Tuning a nanobody against the toxin HicA

HicA is the toxin of a bacterial toxin-antitoxin pair. The nanobody's site on it spans a stretch of beta sheet and the neighboring loops and helix.

Target sequence: MTRRQKLIEKAMNNPAGIRFKELCLLAEHMGFQKRGGKGSHVVYERDGVEEILTFQDHKGMAKPYQVKQMLAVIEKYRLGERE

Starting nanobody: EVQLLESGGGEVQPGGSLRLSCAASGFTDDYLVMSWYRQAPGKQREWVSRIVDSGWTKYAESVKGRFTISRDNAKNTLYLQMSSLRAEDTAVYYCARWEFYDDPEEYVWGQGTLVTVKP

In silico complex, binder last:
């Protein structure tokens, strides 16, 4: 199981246990690029994905709903079906 | 209370130009993402363009090369410069502010400004 696959599984099982940097790494593995950010927030976008994703660093942790948003986008666009 | 007010709409001939403005008031936070949407009669609201706090921009394919989004942070105003206008651009145009909440229904929306491209 790849590091990407392990992170997806961790996020699915426990969205509240995902660190902010892990969520950013997951997005980058799915082809998202950082396009902006201010303070504790970052903005990610990917060609071919309509949604724009905003993640917040909350004392090193990701917000659970933002983890769920990333997972929903992965499913909607079938991201990660290719290695 | 955050309010968004669009202006600059009107009637224009095909090939013409308009500049839409969106004045924002009643808030203290910086915006990370601001967008333009439009809704033509009998159609669903569709995304037109967005700008991120860094200045990065993205456009719907149908307007790419004809519309330019920009932001004046000192005036707290979002702009949409429209050129080479076509009949299919006729719509009510809305600006929107991204909120960091889950639901698009929690976007802050303006009242809209009508753009009519006449034959």
């Amino acid at each position: 199981m790849t590091r990407r696959q392990k992170l997806i599984e961790k996020a699915m099982n426990n969205p509240a246990g995902i660190r902010f940097k892990e969520l950013c790494l997951l997005a980058e593995h799915m082809g998202f690029q950082k396009r902006g950010g201010k303070g504790s927030h970052v903005v990610y976008e990917r060609d071919g994905v309509e949604e724009i994703l905003t993640f917040q660093d909350h004392k090193g942790m990701a917000k659970p709903y933002q983890v769920k948003q990333m997972l929903a986008v992965i499913e909607k666009y079938r991201l990660g079906e290719r290695e | 209370e955050v309010q968004l007010l669009e202006s600059g709409g009107g009637e224009v001939q095909p090939g013409g130009s308009l500049r839409l403005s969106c004045a924002a008031s009643g808030f203290t936070d910086d915006y990370l993402v601001m967008s333009w949407y439009r809704q033509a009669p009998g159609k669903q609201r569709e995304w037109v363009s967005r700008i991120v706090d860094s200045g990065w921009t993205k456009y719907a394919e149908s307007v790419k090369g004809r519309f330019t989004i920009s932001r004046d942070n000192a005036k707290n105003t979002l702009y949409l410069q429209m050129s080479s206008l076509r009949a299919e651009d006729t719509a009510v145009y809305y600006c929107a502010r991204w909120e960091f909440y889950d639901d698009p229904e929690e976007y802050v929306w303006g009242q809209g400004t009508l753009v009519t491209v006449k034959p």

Residues are numbered sequentially along each chain, not by an antibody scheme. The target's site mixes hydrophobic V43 and I52, the glycines G36 and G37, and polar or charged residues such as R35, K38, H41, E45 and T54.

Nothing here is measured in a lab: the structures are computed, and each outcome is a prediction drawn from the modelled interface. Every design is compared with its parent, the best design so far.

1. Q: What does L32S+F100L do? A: It ranks far worse. In the parent, L32 in CDR1 nestles among the target's G37, K38, H41 and V43, while F100 in CDR3 rests on H41 and T54. The variant has no reliable placement, so the explanation is an inference: smaller side chains probably leave this patch poorly covered.

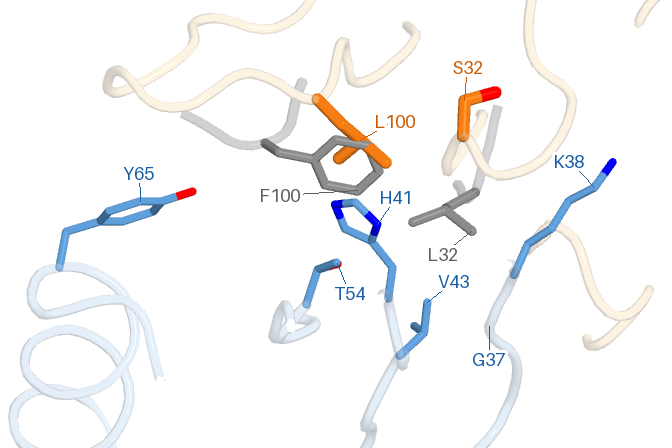
L32S+F100L laid onto the parent's pose near target H41, V43 and T54, with old side chains gray, new ones orange and target residues blue. Here and below, any dashes link polar atoms that lie close in one sampled model; a bond that most other predictions lack is treated as absent in the text.

2. Q: How does L32T+R50K+D102I fare? A: It is predicted to impair binding severely, leaving the pose uncertain. Threonine offers less hydrophobic surface than L32. Lysine may not reproduce R50's hydrogen bond to the backbone of target E50 or its contact with I52, and isoleucine removes a charge beside target Y65. The blame cannot be divided among them.

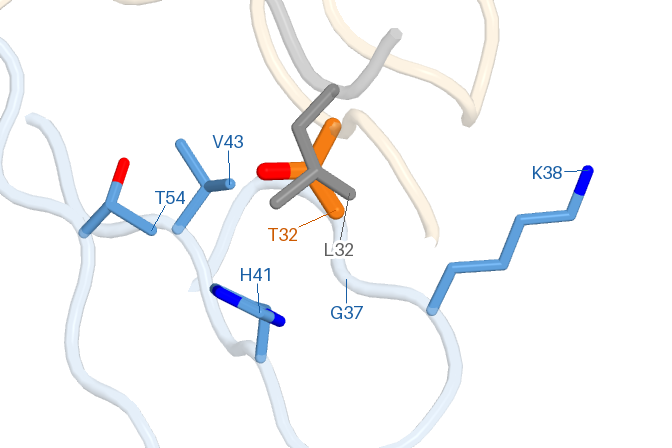
L32T beside target G37, K38, H41, V43 and T54.

3. Q: What about W56Q+F100L? A: This comes out far behind in the prediction, with no dependable pose. The parent's W56, in CDR2, lies against the target's R35 and E45. Both mutations remove aromatic rings, which plausibly takes broad contact surfaces away from separate parts of the site.

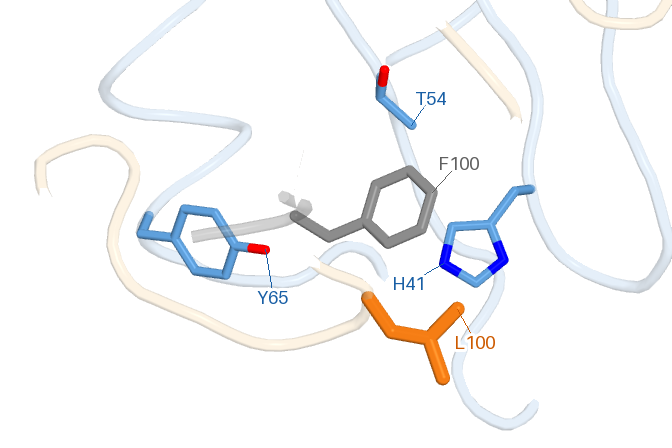
F100L laid onto the parent's pose near target H41, T54 and Y65.

4. Q: What happens with D53T alone? A: The modelled interface deteriorates sharply. The binder's D53 sits against target G36 and G37 and hydrogen bonds to the G37 backbone. Glycines leave the main chain open to close approach, and branched threonine may have the wrong shape for that, though the variant's pose is too uncertain to confirm it.

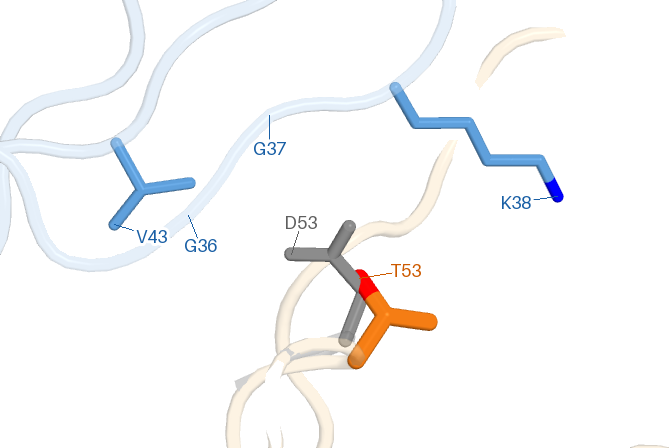
D53T next to target G36, G37, K38 and V43.

5. Q: Where does Y31F+R50H+W56Y land? A: It ranks better and becomes the parent. Y56 keeps the contacts with target R35 and E45 and adds a hydrogen bond to E45, a natural partner for a hydroxyl. H50 stays against target I52 but lacks arginine's bond to the E50 backbone. F31 grazes target K38, where Y31 had no lasting contact. Elsewhere, the binder's W47 meets target E50 and its P104 meets Y65, while some other contacts lapse. No single mutation can claim the gain.

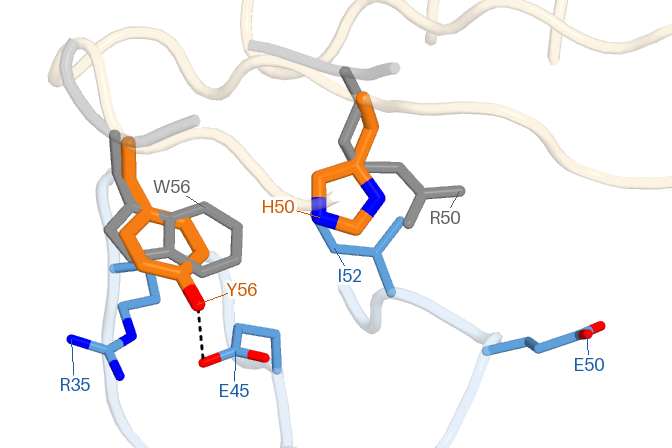
W56Y and R50H among target R35, E45, E50 and I52.

6. Q: What is the effect of V52N+K58I? A: Predicted binding is badly impaired, and no clear pose emerges. The parent's K58 forms a salt bridge with target E45 and hydrogen bonds to the backbone of R46 and V49, none of which an isoleucine side chain can do. V52N also puts a polar amide where valine met the target's hydrophobic V43. Either change could be costly.

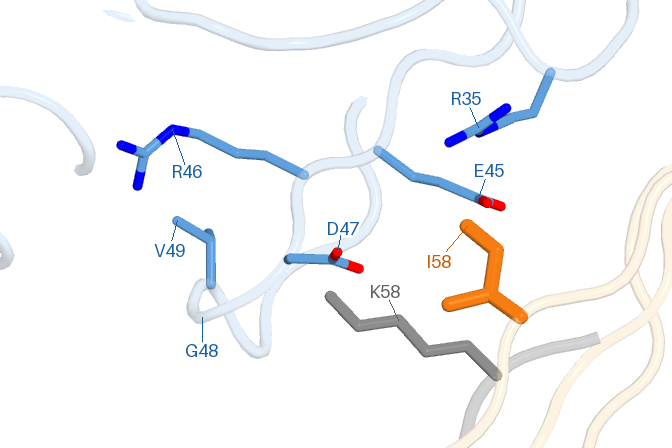
K58I near target E45, R46 and V49.

7. Q: How does Y56Q do by itself? A: It ranks far worse and cannot be placed with confidence. Glutamine can donate a hydrogen bond, as Y56 does to target E45, but has no flat ring to lay against R35 and E45. This suggests that hydrogen bonding ability alone is not enough here.

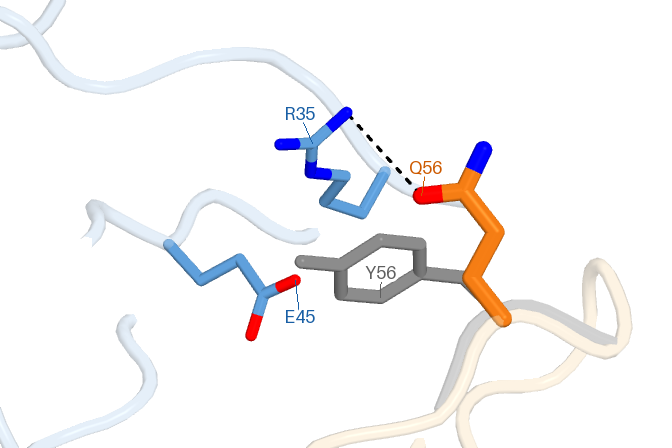
Y56Q beside target R35 and E45.

8. Q: What comes of Y56H+W98L+Y107L? A: The design comes out behind in the prediction. H56 still meets target R35 but loses E45, and the binder's K58 loses its salt bridge to E45, although H50 gains a hydrogen bond there. L98 touches target T54 without tryptophan's hydrogen bond, and L107 gives up a faint contact with I52. A looser hold on E45 is one plausible cause.

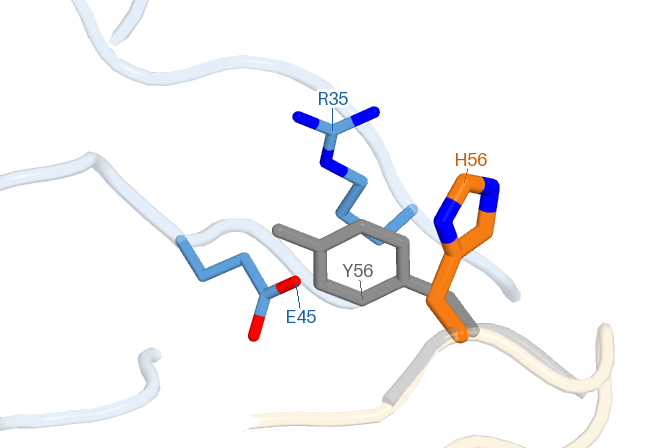
Y56H beside target R35 and E45.

9. Q: And Y56W+F100L? A: It ranks about the same, so the parent stays. W56 covers target R35 and E45 without tyrosine's hydrogen bond, and L100 meets target H41 as phenylalanine did. The binder's H50 gains a bond to the backbone of target E50, while its D53 loses touch with K38. The changes may offset one another.

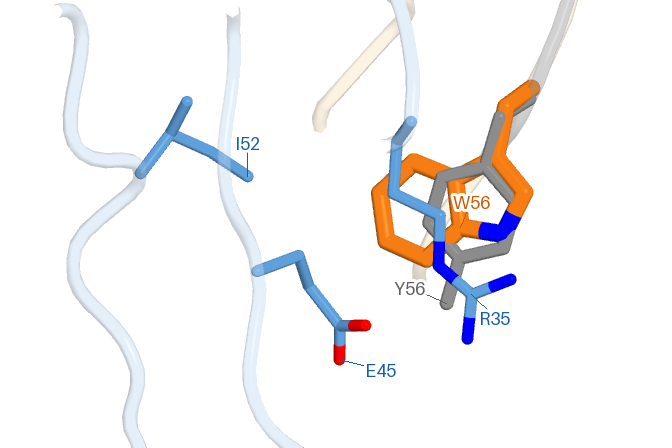
Y56W near target R35, E45 and I52.

10. Q: What does W98L+D102E+E105P change? A: The prediction is essentially level, and nothing is carried forward. L98 loses the hydrogen bond to target T54 and only skims it. P105 leans on target Y65 in place of E105's hydrogen bonds to H41 and Y65, and position 102 has no stable contact either way. New CDR1 contacts with target K38, including a salt bridge from D29, may compensate.

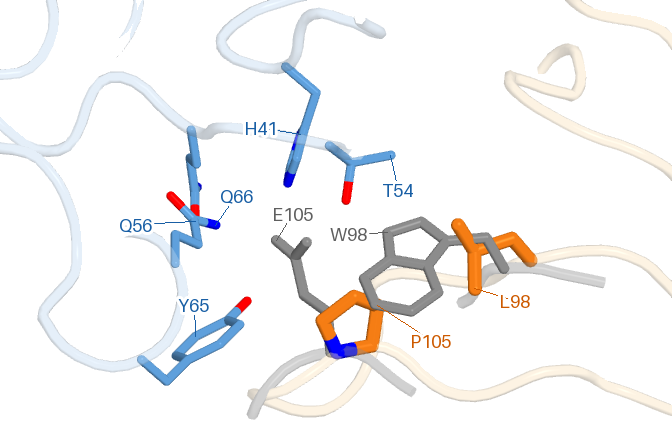
E105P and W98L near target H41, T54 and Y65.

11. Q: How does H50V+Y56D compare? A: It falls far behind in the prediction, without a trustworthy pose. Aspartate replaces a ring with a negative charge next to the target's E45, where repulsion is likely. Valine may also be too short to reach target I52 as H50 does.

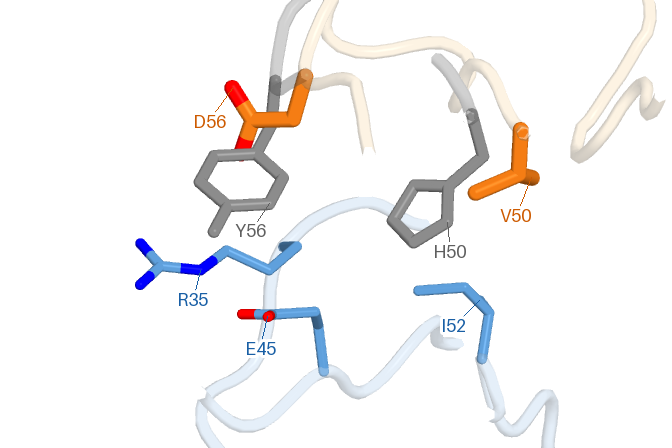
Y56D and H50V near target R35, E45 and I52.

12. Q: What does Y56W do alone? A: It is predicted to improve binding, making this the new parent. The restored tryptophan gives up the hydrogen bond to target E45 but lies across R35 and E45. The binder's H50 now bonds to the backbone of target E50, and its K58 settles against E45, so the larger ring may seat CDR2 better. Design 9 differs only by F100L, which suggests that leucine there cancels the gain.

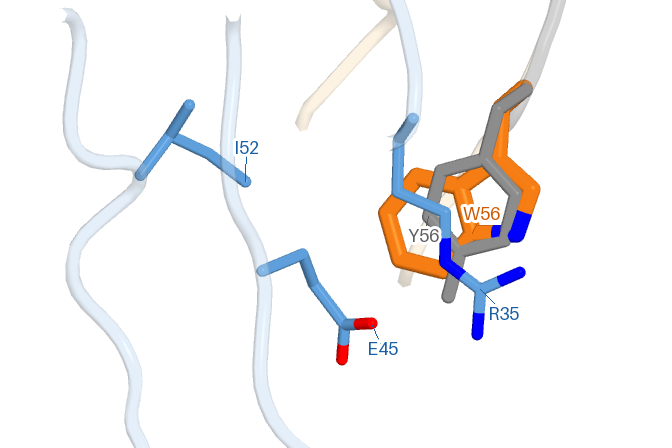
Y56W with target R35, E45 and I52.

13. Q: How does W98L+E105P fare on this parent? A: It ranks worse. Here E105 hydrogen bonds to target H41, T54 and Q66, and through its backbone to Y65. Proline keeps only a nonpolar contact with Y65, while L98 hardly reaches T54. Losing that polar network is a plausible cost. Design 10 tolerates the same pair, but it also carries Y56 and E102, and E105 is less engaged in its parent.

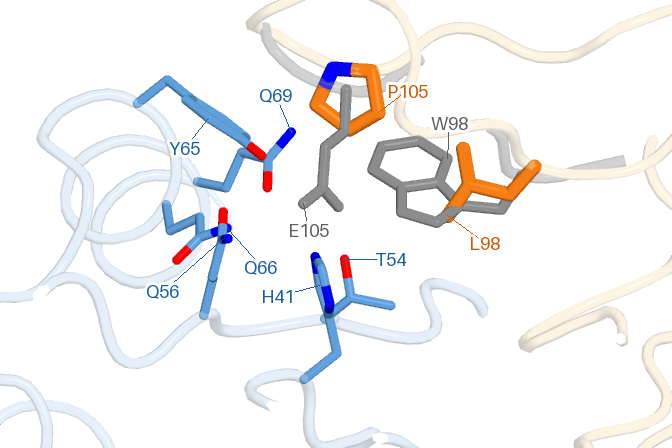
E105P and W98L among target H41, T54, Y65 and Q66.

14. Q: What follows from L32R+W98Y+F100L? A: The modelled interface deteriorates greatly, and the pose is unresolved. L32 occupies a patch formed by target G37, H41, V43 and T54, probably an awkward home for a long, charged arginine. The other mutations shrink the side chains facing T54 and H41, so arginine may not be solely responsible.

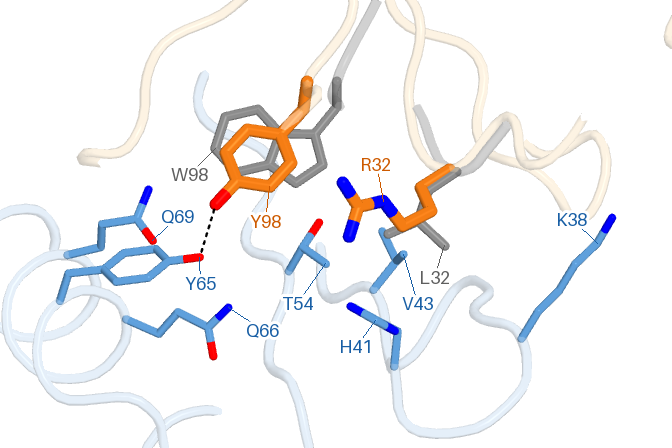
L32R and W98Y near target H41, V43 and T54.

15. Q: What about W56H+D103W? A: It ranks far worse, with no convincing placement. Histidine offers target R35 and E45 a much smaller ring than tryptophan. D103W removes a salt bridge to target K63 and adds considerable bulk to CDR3. Both could contribute.

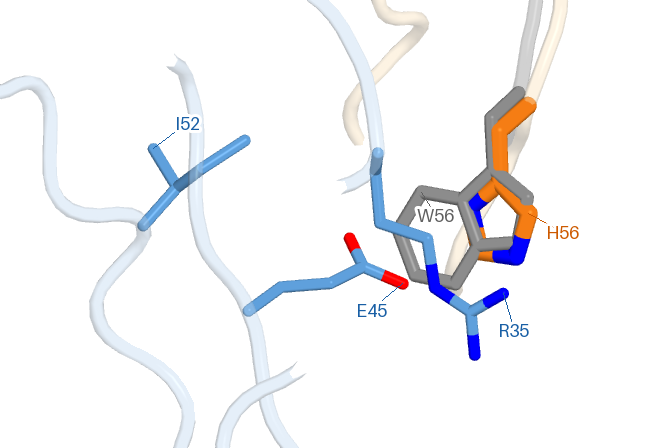
W56H near target R35, E45 and I52.

16. Q: Where does W98L+P104S land? A: It comes out ahead in the prediction and becomes the parent. P104 rested against target Y65, whereas S104 hydrogen bonds to it through the backbone. L98 keeps only a glancing contact with target T54, which F100 now meets. The binder's E105 gains a hydrogen bond to Y65, and its D102 backbone bonds to target K63 as D103's salt bridge lapses. Removing a rigid proline may let CDR3 settle differently, though neither mutation is tested alone.

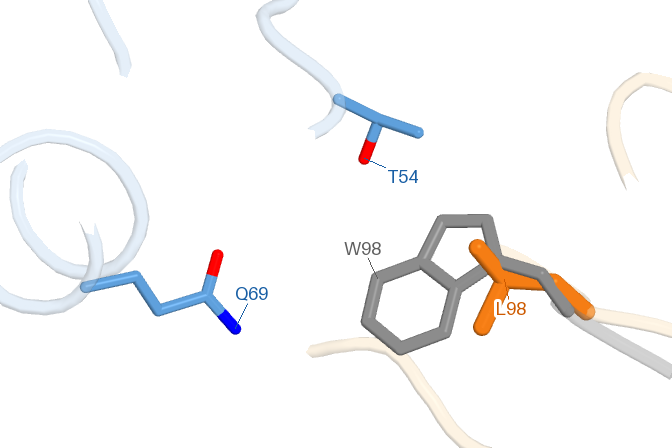
W98L beside target T54 and Q69.

17. Q: What is the effect of L98K+F100Y? A: The ranking hardly moves, and the parent stays. K98 reaches the backbone of target I52 with a hydrogen bond. Y100 bonds to target T54 but loses phenylalanine's contact with H41, while the binder's L32 loses its contact with T54 and E105 its bond there. The new interactions seem merely to replace old ones.

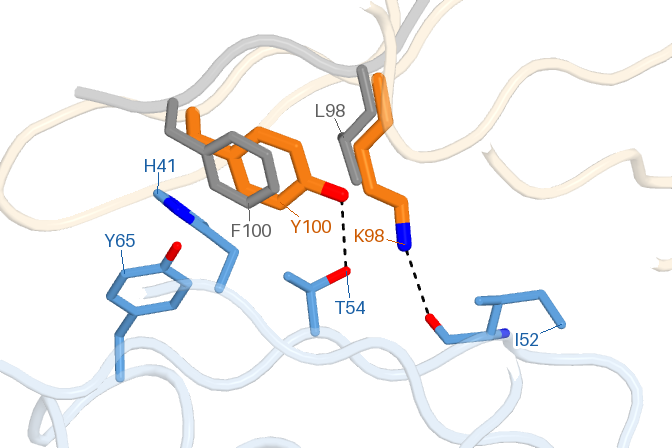
F100Y and L98K near target H41, I52, T54 and Y65.

18. Q: How does W56Y+D102G compare? A: It comes out about even in the prediction and is not kept. W56 touches only target R35 in this parent, and Y56 adds contact and a hydrogen bond with E45. G102 trades a backbone bond to target K63 for light contact with Q56, K63 and Y65. The binder's D103 regains its salt bridge to K63, but S104 loses its bond to Y65, so gains and losses appear to balance.

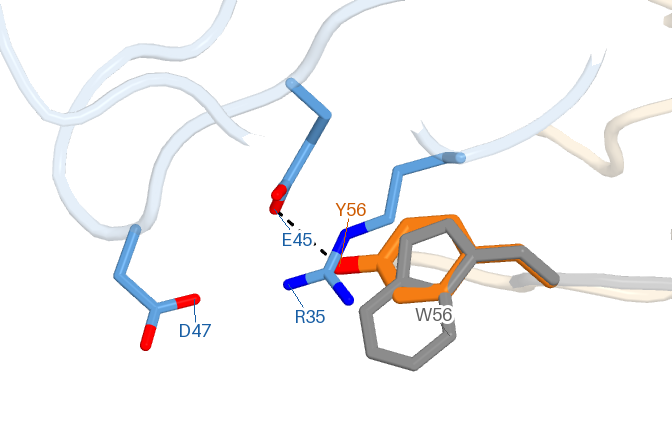
W56Y near target R35, E45 and D47.

The best overall is design 16, which differs from the start by Y31F+R50H+W98L+P104S. It ranks far better than the starting nanobody, and its interface is predicted with moderate confidence.

Final nanobody: EVQLLESGGGEVQPGGSLRLSCAASGFTDDFLVMSWYRQAPGKQREWVSHIVDSGWTKYAESVKGRFTISRDNAKNTLYLQMSSLRAEDTAVYYCARLEFYDDSEEYVWGQGTLVTVKP

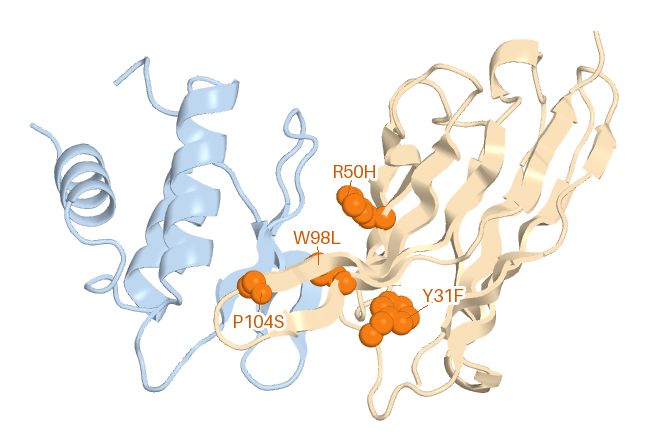
The final complex, with HicA pale blue, the nanobody pale orange and side chains that differ from the start as orange spheres.

So what does HicA want from a binder? The clearest predictions concern CDR2. They favor a large aromatic ring at 56 against target R35, with tryptophan ahead of tyrosine in the direct comparison, and aspartate over threonine at 53 against the target's glycines. Contacts and combined mutations also support K58 beside target E45, and hydrophobic L32 and V52 over target V43. At 50, histidine and arginine both cover target I52.

In CDR3, the predictions favor an aromatic residue at 100 near target H41 and T54, along with hydrogen bonds from the S104 backbone to Y65 and from E105 to T54, Y65 and Q69. Position 98 is more forgiving, accepting leucine or lysine in suitable company.

The changes to avoid are glutamine at 56 and threonine at 53, each predicted to be very damaging alone. With less certainty, because they appear only alongside other mutations, the predictions also discourage polar or charged residues at 32, asparagine at 52, histidine or aspartate at 56, and losing the positive charge at 58.